The target is proteasome assembly chaperone 4 from Saprolegniaceae, possibly just one domain of it. The site is a mostly helical surface, bordered by strand and loop residues, that mixes charged and hydrophobic side chains.

Target sequence: MADQVTTMMDGLHVAQDPAAADGARIINFSSKFVDQAFNVQLWLLEHACFVWIGLTSDAAALGSLSTAIKTPYDPFPLAASLLGGPGDEAEAQIAQRLVLKTKKQVFVSCNLPDDPELAAFVERAILARLRDEAFV

Starting binder, a 115-residue nanobody: QVQLVESGGGLVQAGGSLRLSCAASGFTFSTEFMYWYRQAPGKEREWVAAISPYGRLREYADSVKGRFTISRDNAKNTVYLQMNSLKPEDTAVYYCYVWILDDYWGQGTQVTVSA

Predicted complex (target, then binder):
Amino acid sequence: MADQVTTMMDGLHVAQDPAAADGARIINFSSKFVDQAFNVQLWLLEHACFVWIGLTSDAAALGSLSTAIKTPYDPFPLAASLLGGPGDEAEAQIAQRLVLKTKKQVFVSCNLPDDPELAAFVERAILARLRDEAFV
Amino acid sequence: QVQLVESGGGLVQAGGSLRLSCAASGFTFSTEFMYWYRQAPGKEREWVAAISPYGRLREYADSVKGRFTISRDNAKNTVYLQMNSLKPEDTAVYYCYVWILDDYWGQGTQVTVSA
Repeated sequence: MADQVTTMMDGLHVAQDPAAADGARIINFSSKFVDQAFNVQLWLLEHACFVWIGLTSDAAALGSLSTAIKTPYDPFPLAASLLGGPGDEAEAQIAQRLVLKTKKQVFVSCNLPDDPELAAFVERAILARLRDEAFV
Repeated sequence: QVQLVESGGGLVQAGGSLRLSCAASGFTFSTEFMYWYRQAPGKEREWVAAISPYGRLREYADSVKGRFTISRDNAKNTVYLQMNSLKPEDTAVYYCYVWILDDYWGQGTQVTVSA
């Protein structure tokens, strides 16, 4: 008997017994801003949240990654770039705003063009979904 | 401090028109979605319209499509609701709304449509 290979989650199937998975929820959803379709993947964890955002027209890639966390020293969350350099201010700001709503550490990979209107819409869609999932 | 101040409500006959305005201050208006909601007597507050920061997306509740138009003027920090072909069922208090880190509501403006 050959063992099943467990595939790492990035929209892929979790092997063998998905009903037995505990402690994390992975949510994929898509939406459209005017004529631009985008995908979001959320990882909802006990103490953290991961958010990946990308256009459906683009190949799925991690791209950049930022994180944010609430500290005792500042009412506004602290952010840091983990991948892709410090130039993605919108990505870090999304992470900071999501910390305020979720009360958890947040990781964001935002792979959108530089379009403030699109970014605002995508963030709104993420927050609406987090509310539907009772994560906020 | 975020403030939203609605104006332009009043009494109008069915088939008439009104234009509501909402003056916004205390935040960067040009980066936020803006919304209109309404609440009829004895009913829950319901969404009416939304507009994206630059106006590229404008969305409406089914009950008002084709009759209402949302617009904004970012130079004046103002969002508008043009209401045409008004019906008695449009009678409500109309609220301007923005969601930044918290929910912010205006005080509301009364619209009354007589038969």

Numbering runs sequentially along each chain, without an antibody scheme. None of these binders has been made or assayed, so all structures and binding effects are computed.

At the start, the binder's CDR1 rests Phe33 on target Ala120 and Phe121, and its Tyr35 hydrogen-bonds to target Arg124. CDR2 gathers around target Glu117, while CDR3 lies by target Leu100, Lys101 and Arg131. Each trial swaps binder residues in the reference, the best design so far, and is compared with it.

What does R58T in CDR2 do?

Prediction: Modelled binding is essentially unchanged, and the reference stays. Neither arginine nor threonine keeps steady contact with the target, which probably explains the tolerance. Elsewhere, binder Leu101 picks up target Phe76, while binder Trp99 loses its packing against Arg131.

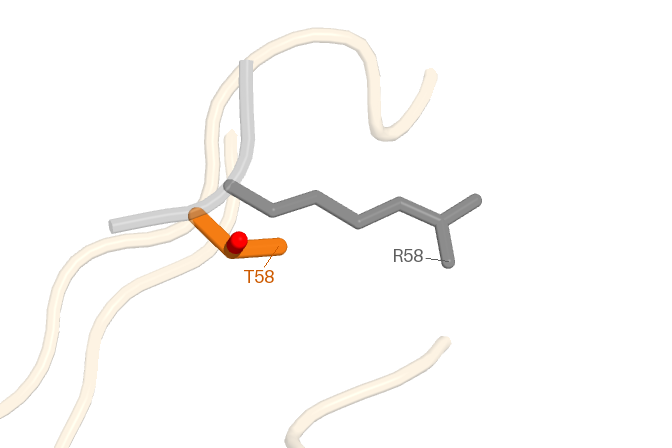
R58T, with no target residue near enough to draw; in close-ups the old side chain is gray, the new one orange and target residues blue. Throughout, dashed lines are the polar contacts of just the one model drawn; the text goes by what most predictions agree on, which may be fewer bonds.

How does L57I in CDR2 fare?

Prediction: The swap is predicted to impair binding severely. Leu57 nestles against target Phe33 and Phe121, but the isoleucine variant has no reliable docked position. Isoleucine is just as hydrophobic but branches closer to the backbone, so shape seems to matter at this aromatic patch.

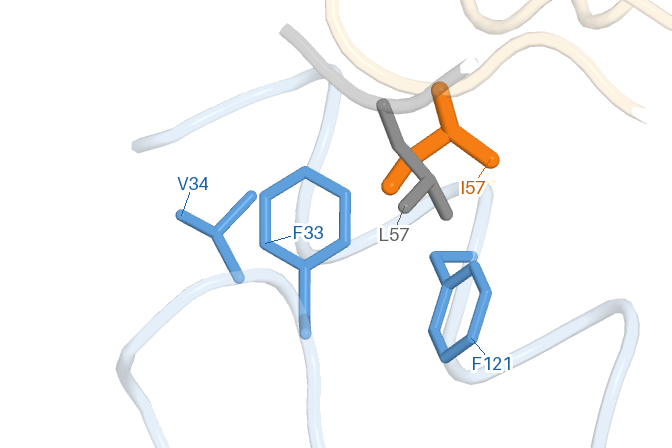
L57I beside target Phe33, Val34 and Phe121.

What follows from S52Y and R56H, both in CDR2?

Prediction: Predicted affinity decreases sharply, and the binder cannot be placed with confidence. In the reference, Ser52 hydrogen-bonds to target Glu117, while Arg56 forms salt bridges with Asp115 and Glu117 and leans on target Phe33. Tyrosine may crowd the loop, and histidine lacks arginine's reach and dependable charge. Either could be responsible.

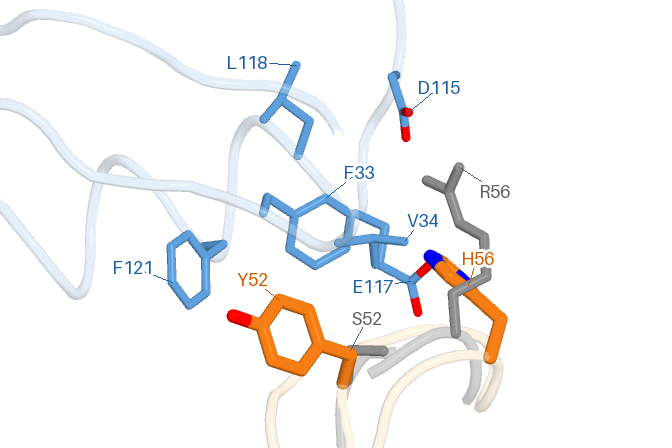
S52Y and R56H laid onto the reference pose, near target Phe33, Asp115, Glu117 and Phe121.

What happens with W99E in CDR3?

Prediction: Predicted binding is much stronger, and this variant becomes the reference. Tryptophan lay against target Lys101, Leu127 and Arg131; glutamate forms salt bridges with Lys101 and Arg131. Pairing with these positive charges appears to be worth more than covering them with a large ring. Binder Pro53 also gains contact with target Ala120.

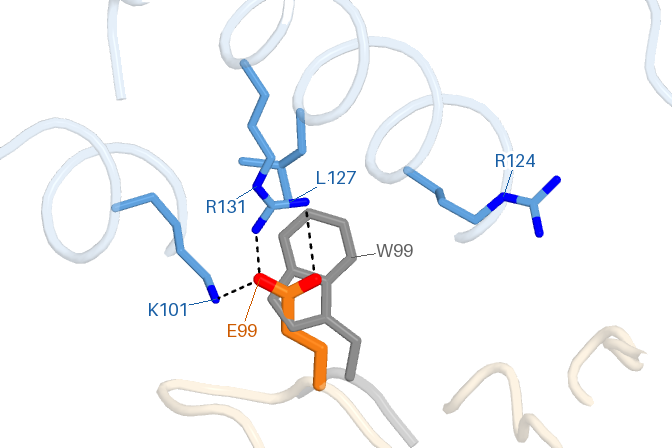
W99E among target Lys101, Arg124, Leu127 and Arg131.

And S52H in CDR2, on its own?

Prediction: By the model, the variant is far less likely to bind. Serine touches and hydrogen-bonds to target Glu117, whereas histidine yields no trustworthy complex. Histidine can form hydrogen bonds too, so its bulk is the likelier problem.

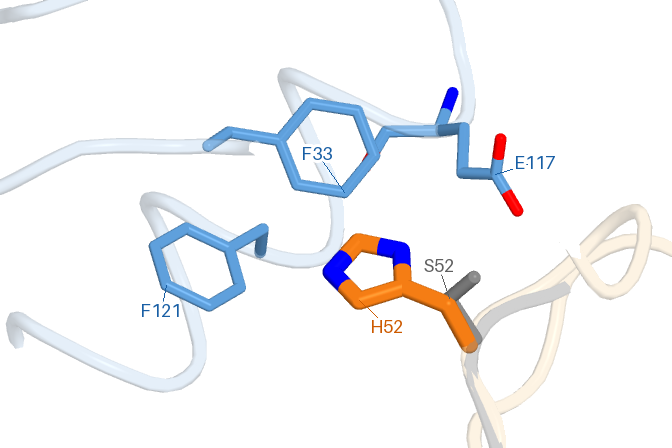
S52H laid onto the reference pose, near target Phe33, Glu117 and Phe121.

What comes of Y54R in CDR2 with L101D in CDR3?

Prediction: The pair is predicted to diminish binding greatly. Arg54 keeps tyrosine's packing and backbone hydrogen bond to target Glu117. Binder Leu101, however, lay against target Leu100 and made a backbone hydrogen bond to Lys101, and aspartate only grazes that lysine. Binder Pro53 also loses target Ala120. Placing a charge at a hydrophobic contact is the likelier cause, though neither swap is tried alone.

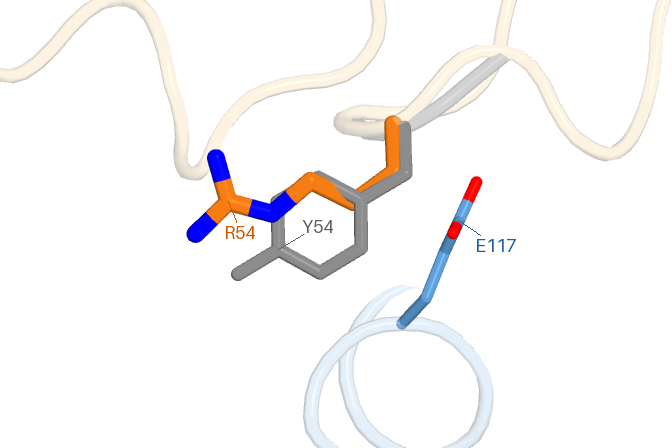
Y54R next to target Glu117.

How do Y35V in CDR1 and L101P in CDR3 compare?

Prediction: Predicted affinity stays about level, so neither swap is kept. Tyr35 by now only brushes target Arg124, and valine has no lasting contact. Pro101 retains target Leu100 and the backbone bond to Lys101, and adds packing against Arg97 and Lys101. Binder Glu32 gains a salt bridge with Arg97, while binder Ile100 loses its backbone bond to Lys101. Gains and losses may cancel.

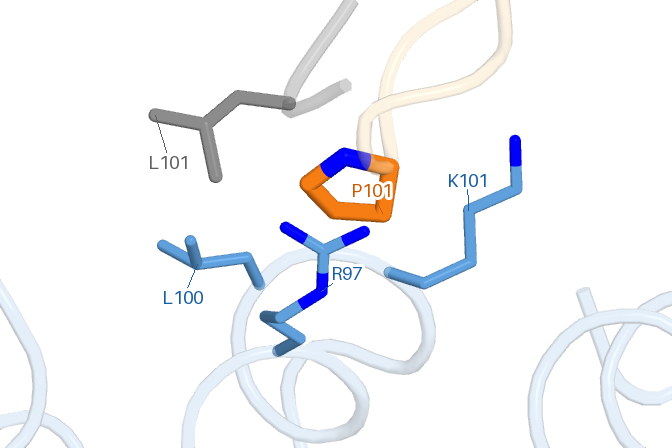
L101P beside target Arg97, Leu100 and Lys101.

What is the effect of F33V in CDR1 with P53L in CDR2?

Prediction: Predicted binding is weaker. Binder Phe33 covers target Ala120, Phe121 and Arg124, but the smaller valine scarcely reaches Arg124. Leu53 keeps proline's contacts with target Glu117 and Ala120 and adds a backbone hydrogen bond to Glu117. The contacts thus point to the missing ring, without proving it.

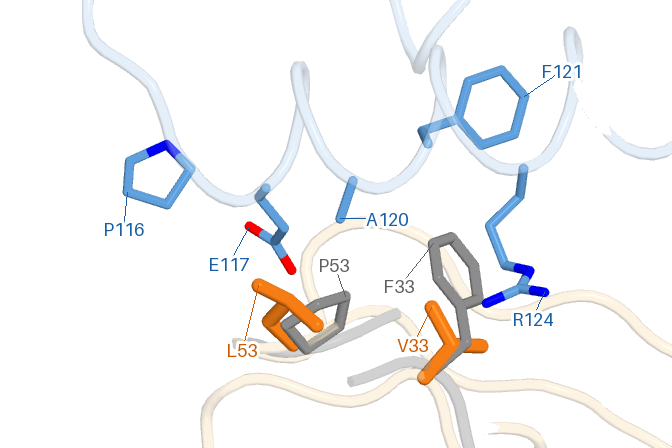
F33V and P53L near target Pro116, Glu117, Ala120, Phe121 and Arg124.

What about S52I in CDR2 with E99D in CDR3?

Prediction: Computed affinity decreases steeply, with no dependable binding arrangement. Isoleucine puts a branched side chain where serine bonded to target Glu117. Aspartate keeps glutamate's charge but is shorter, and may struggle to reach both Lys101 and Arg131. The two effects cannot be separated.

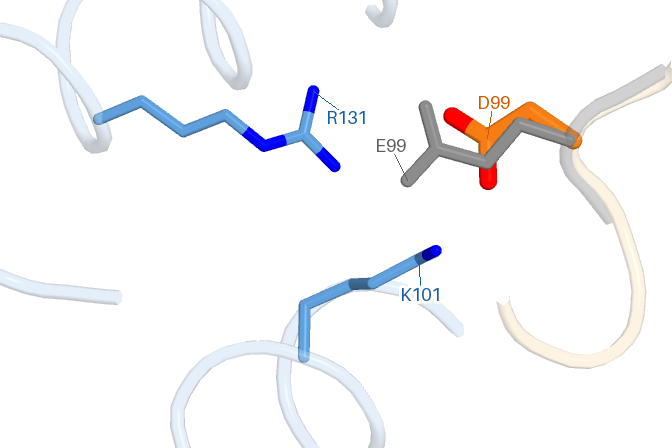
E99D laid onto the reference pose, with target Lys101 and Arg131.

Where do S52P in CDR2 and L101I in CDR3 lead?

Prediction: Together they are predicted to improve binding, and both enter the reference. Pro52 gives up serine's hydrogen bond but still touches target Glu117, so that bond appears dispensable. Ile101 preserves leucine's contact with target Leu100 and its backbone bond to Lys101. Binder Tyr54 newly meets target Pro116. Compact proline may steady the loop, but the contacts do not reveal which swap helps.

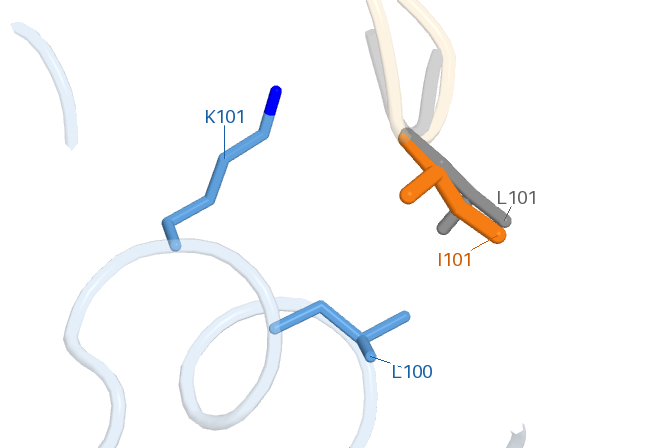
L101I beside target Leu100 and Lys101.

What results from F33I in CDR1 with I101R in CDR3?

Prediction: Predicted binding is far weaker, and no convincing complex forms. Isoleucine removes the ring that spans target Ala120, Phe121 and Arg124. Arginine replaces a hydrophobic partner for target Leu100 with a positive charge near Lys101. Both are plausible culprits.

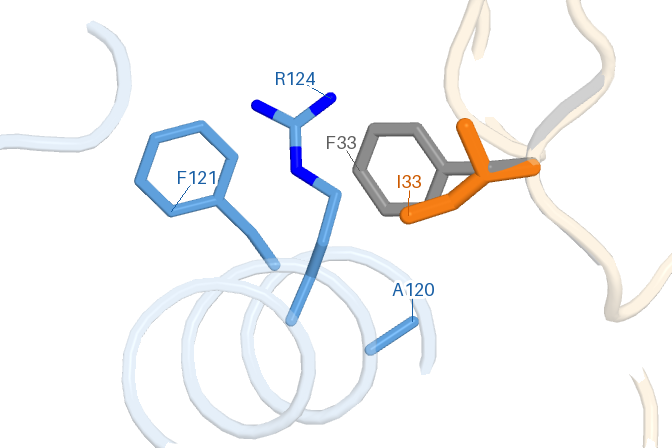
F33I laid onto the reference pose, with target Ala120, Phe121 and Arg124.

How does P52M in CDR2 turn out?

Prediction: This swap is predicted to impair binding heavily. Proline sits against target Glu117, while methionine leaves the binder's placement uncertain. As with histidine, the position seems short of room.

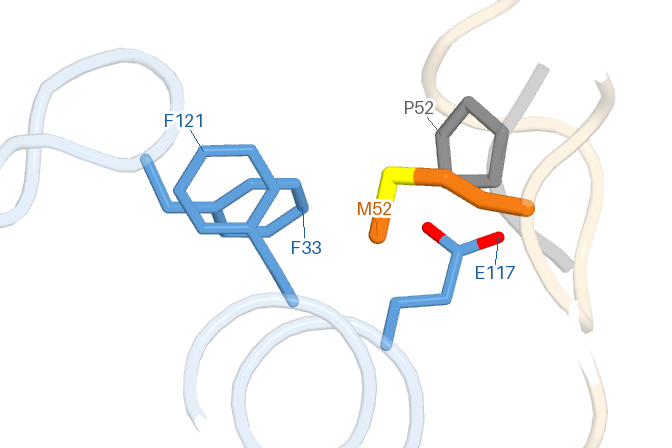
P52M laid onto the reference pose, near target Phe33, Glu117 and Phe121.

What do G55S in CDR2 and E99P in CDR3 bring?

Prediction: The model makes this variant much less likely to bind and finds no secure fit. Gly55 offers a backbone hydrogen bond to target Glu117, perhaps from a turn that serine adopts less easily. Proline at 99 cannot supply the salt bridges to Lys101 and Arg131. Their shares of the loss are unknown.

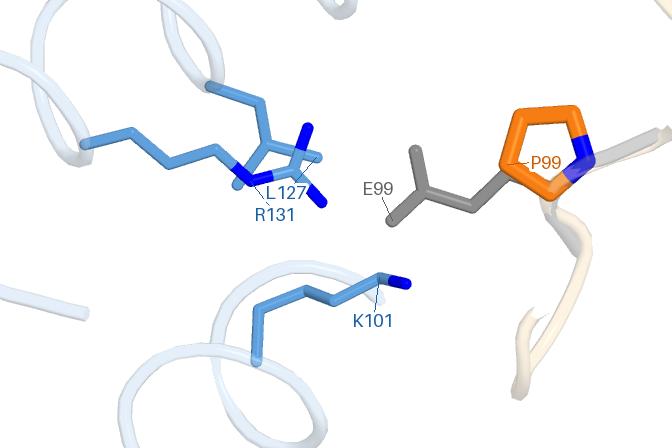
E99P laid onto the reference pose, with target Lys101, Leu127 and Arg131.

How does CDR2 respond to P52K with L57T?

Prediction: Predicted affinity decreases drastically, and the docking is unreliable. Lysine could in principle pair with target Glu117, which proline touches, but it is probably too long here. Threonine is smaller and more polar than the leucine lying against target Phe33 and Phe121. Either swap may suffice.

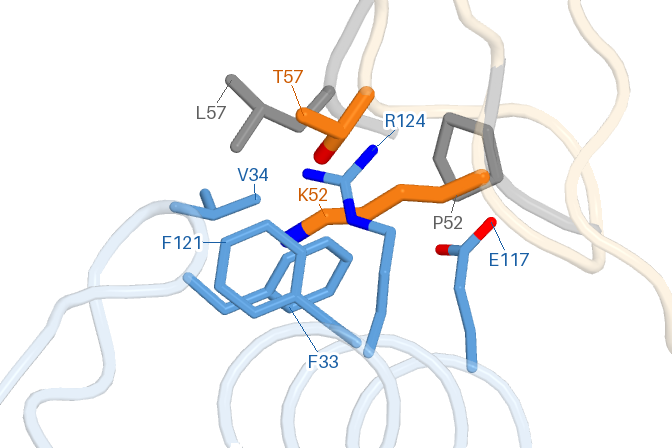
P52K and L57T laid onto the reference pose, near target Phe33, Val34, Glu117, Phe121 and Arg124.

What happens when P53L in CDR2 accompanies I100L in CDR3?

Prediction: The pair is predicted to boost binding, and both swaps are kept. Leu53 retains target Glu117 and Ala120, reaches Pro116 as binder Tyr54 lets go of it, and adds a backbone hydrogen bond to Glu117, which proline cannot donate. Binder Leu100 keeps isoleucine's backbone bond to target Lys101. The contacts suggest Leu53 contributes, and that F33V caused the earlier loss, but P53L is never tried alone.

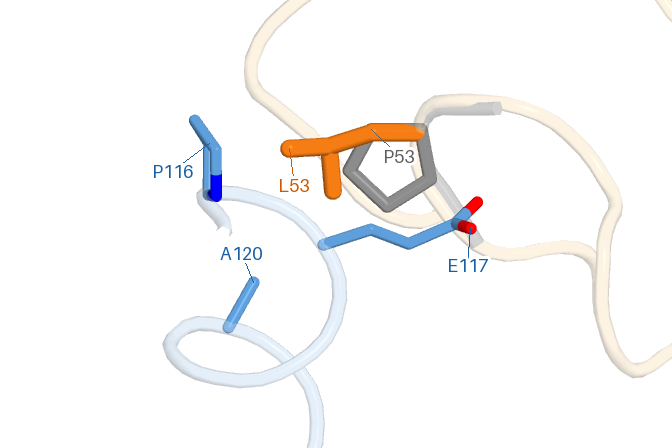
P53L against target Pro116, Glu117 and Ala120.

This last reference is the best design overall. It carries S52P, P53L, W99E, I100L and L101I, has a confidently modelled interface, and is predicted to bind far more strongly than the start.

Final sequence: QVQLVESGGGLVQAGGSLRLSCAASGFTFSTEFMYWYRQAPGKEREWVAAIPLYGRLREYADSVKGRFTISRDNAKNTVYLQMNSLKPEDTAVYYCYVELIDDYWGQGTQVTVSA

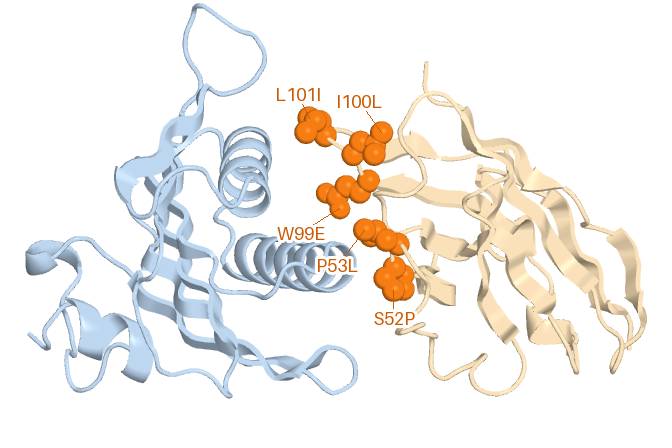
The final complex, with the target pale blue, the binder pale orange and side chains that differ from the start as orange spheres.

For this target, the predictions most clearly favor glutamate at binder position 99, pairing with target Lys101 and Arg131. They also favor hydrophobic side chains of particular shapes: phenylalanine at 33 over target Ala120 and Phe121, leucine at 57 against target Phe33 and Phe121, and an uncharged, nonpolar residue such as isoleucine at 101 beside target Leu100.

Around target Glu117, the favored CDR2 has a compact residue at 52, backbone hydrogen bonds from Leu53, Tyr54 and Gly55, and Arg56 reaching both Asp115 and Glu117. Binder Glu59 adds a salt bridge to target Arg124 in the final model, while positions 35 and 58 look less important.

The predictions argue against bulk at 52 and early branching at 57. Less certainly, since these swaps come only in pairs, they disfavor losing the ring at 33, placing a charge at 101, and shortening or removing the acid at 99.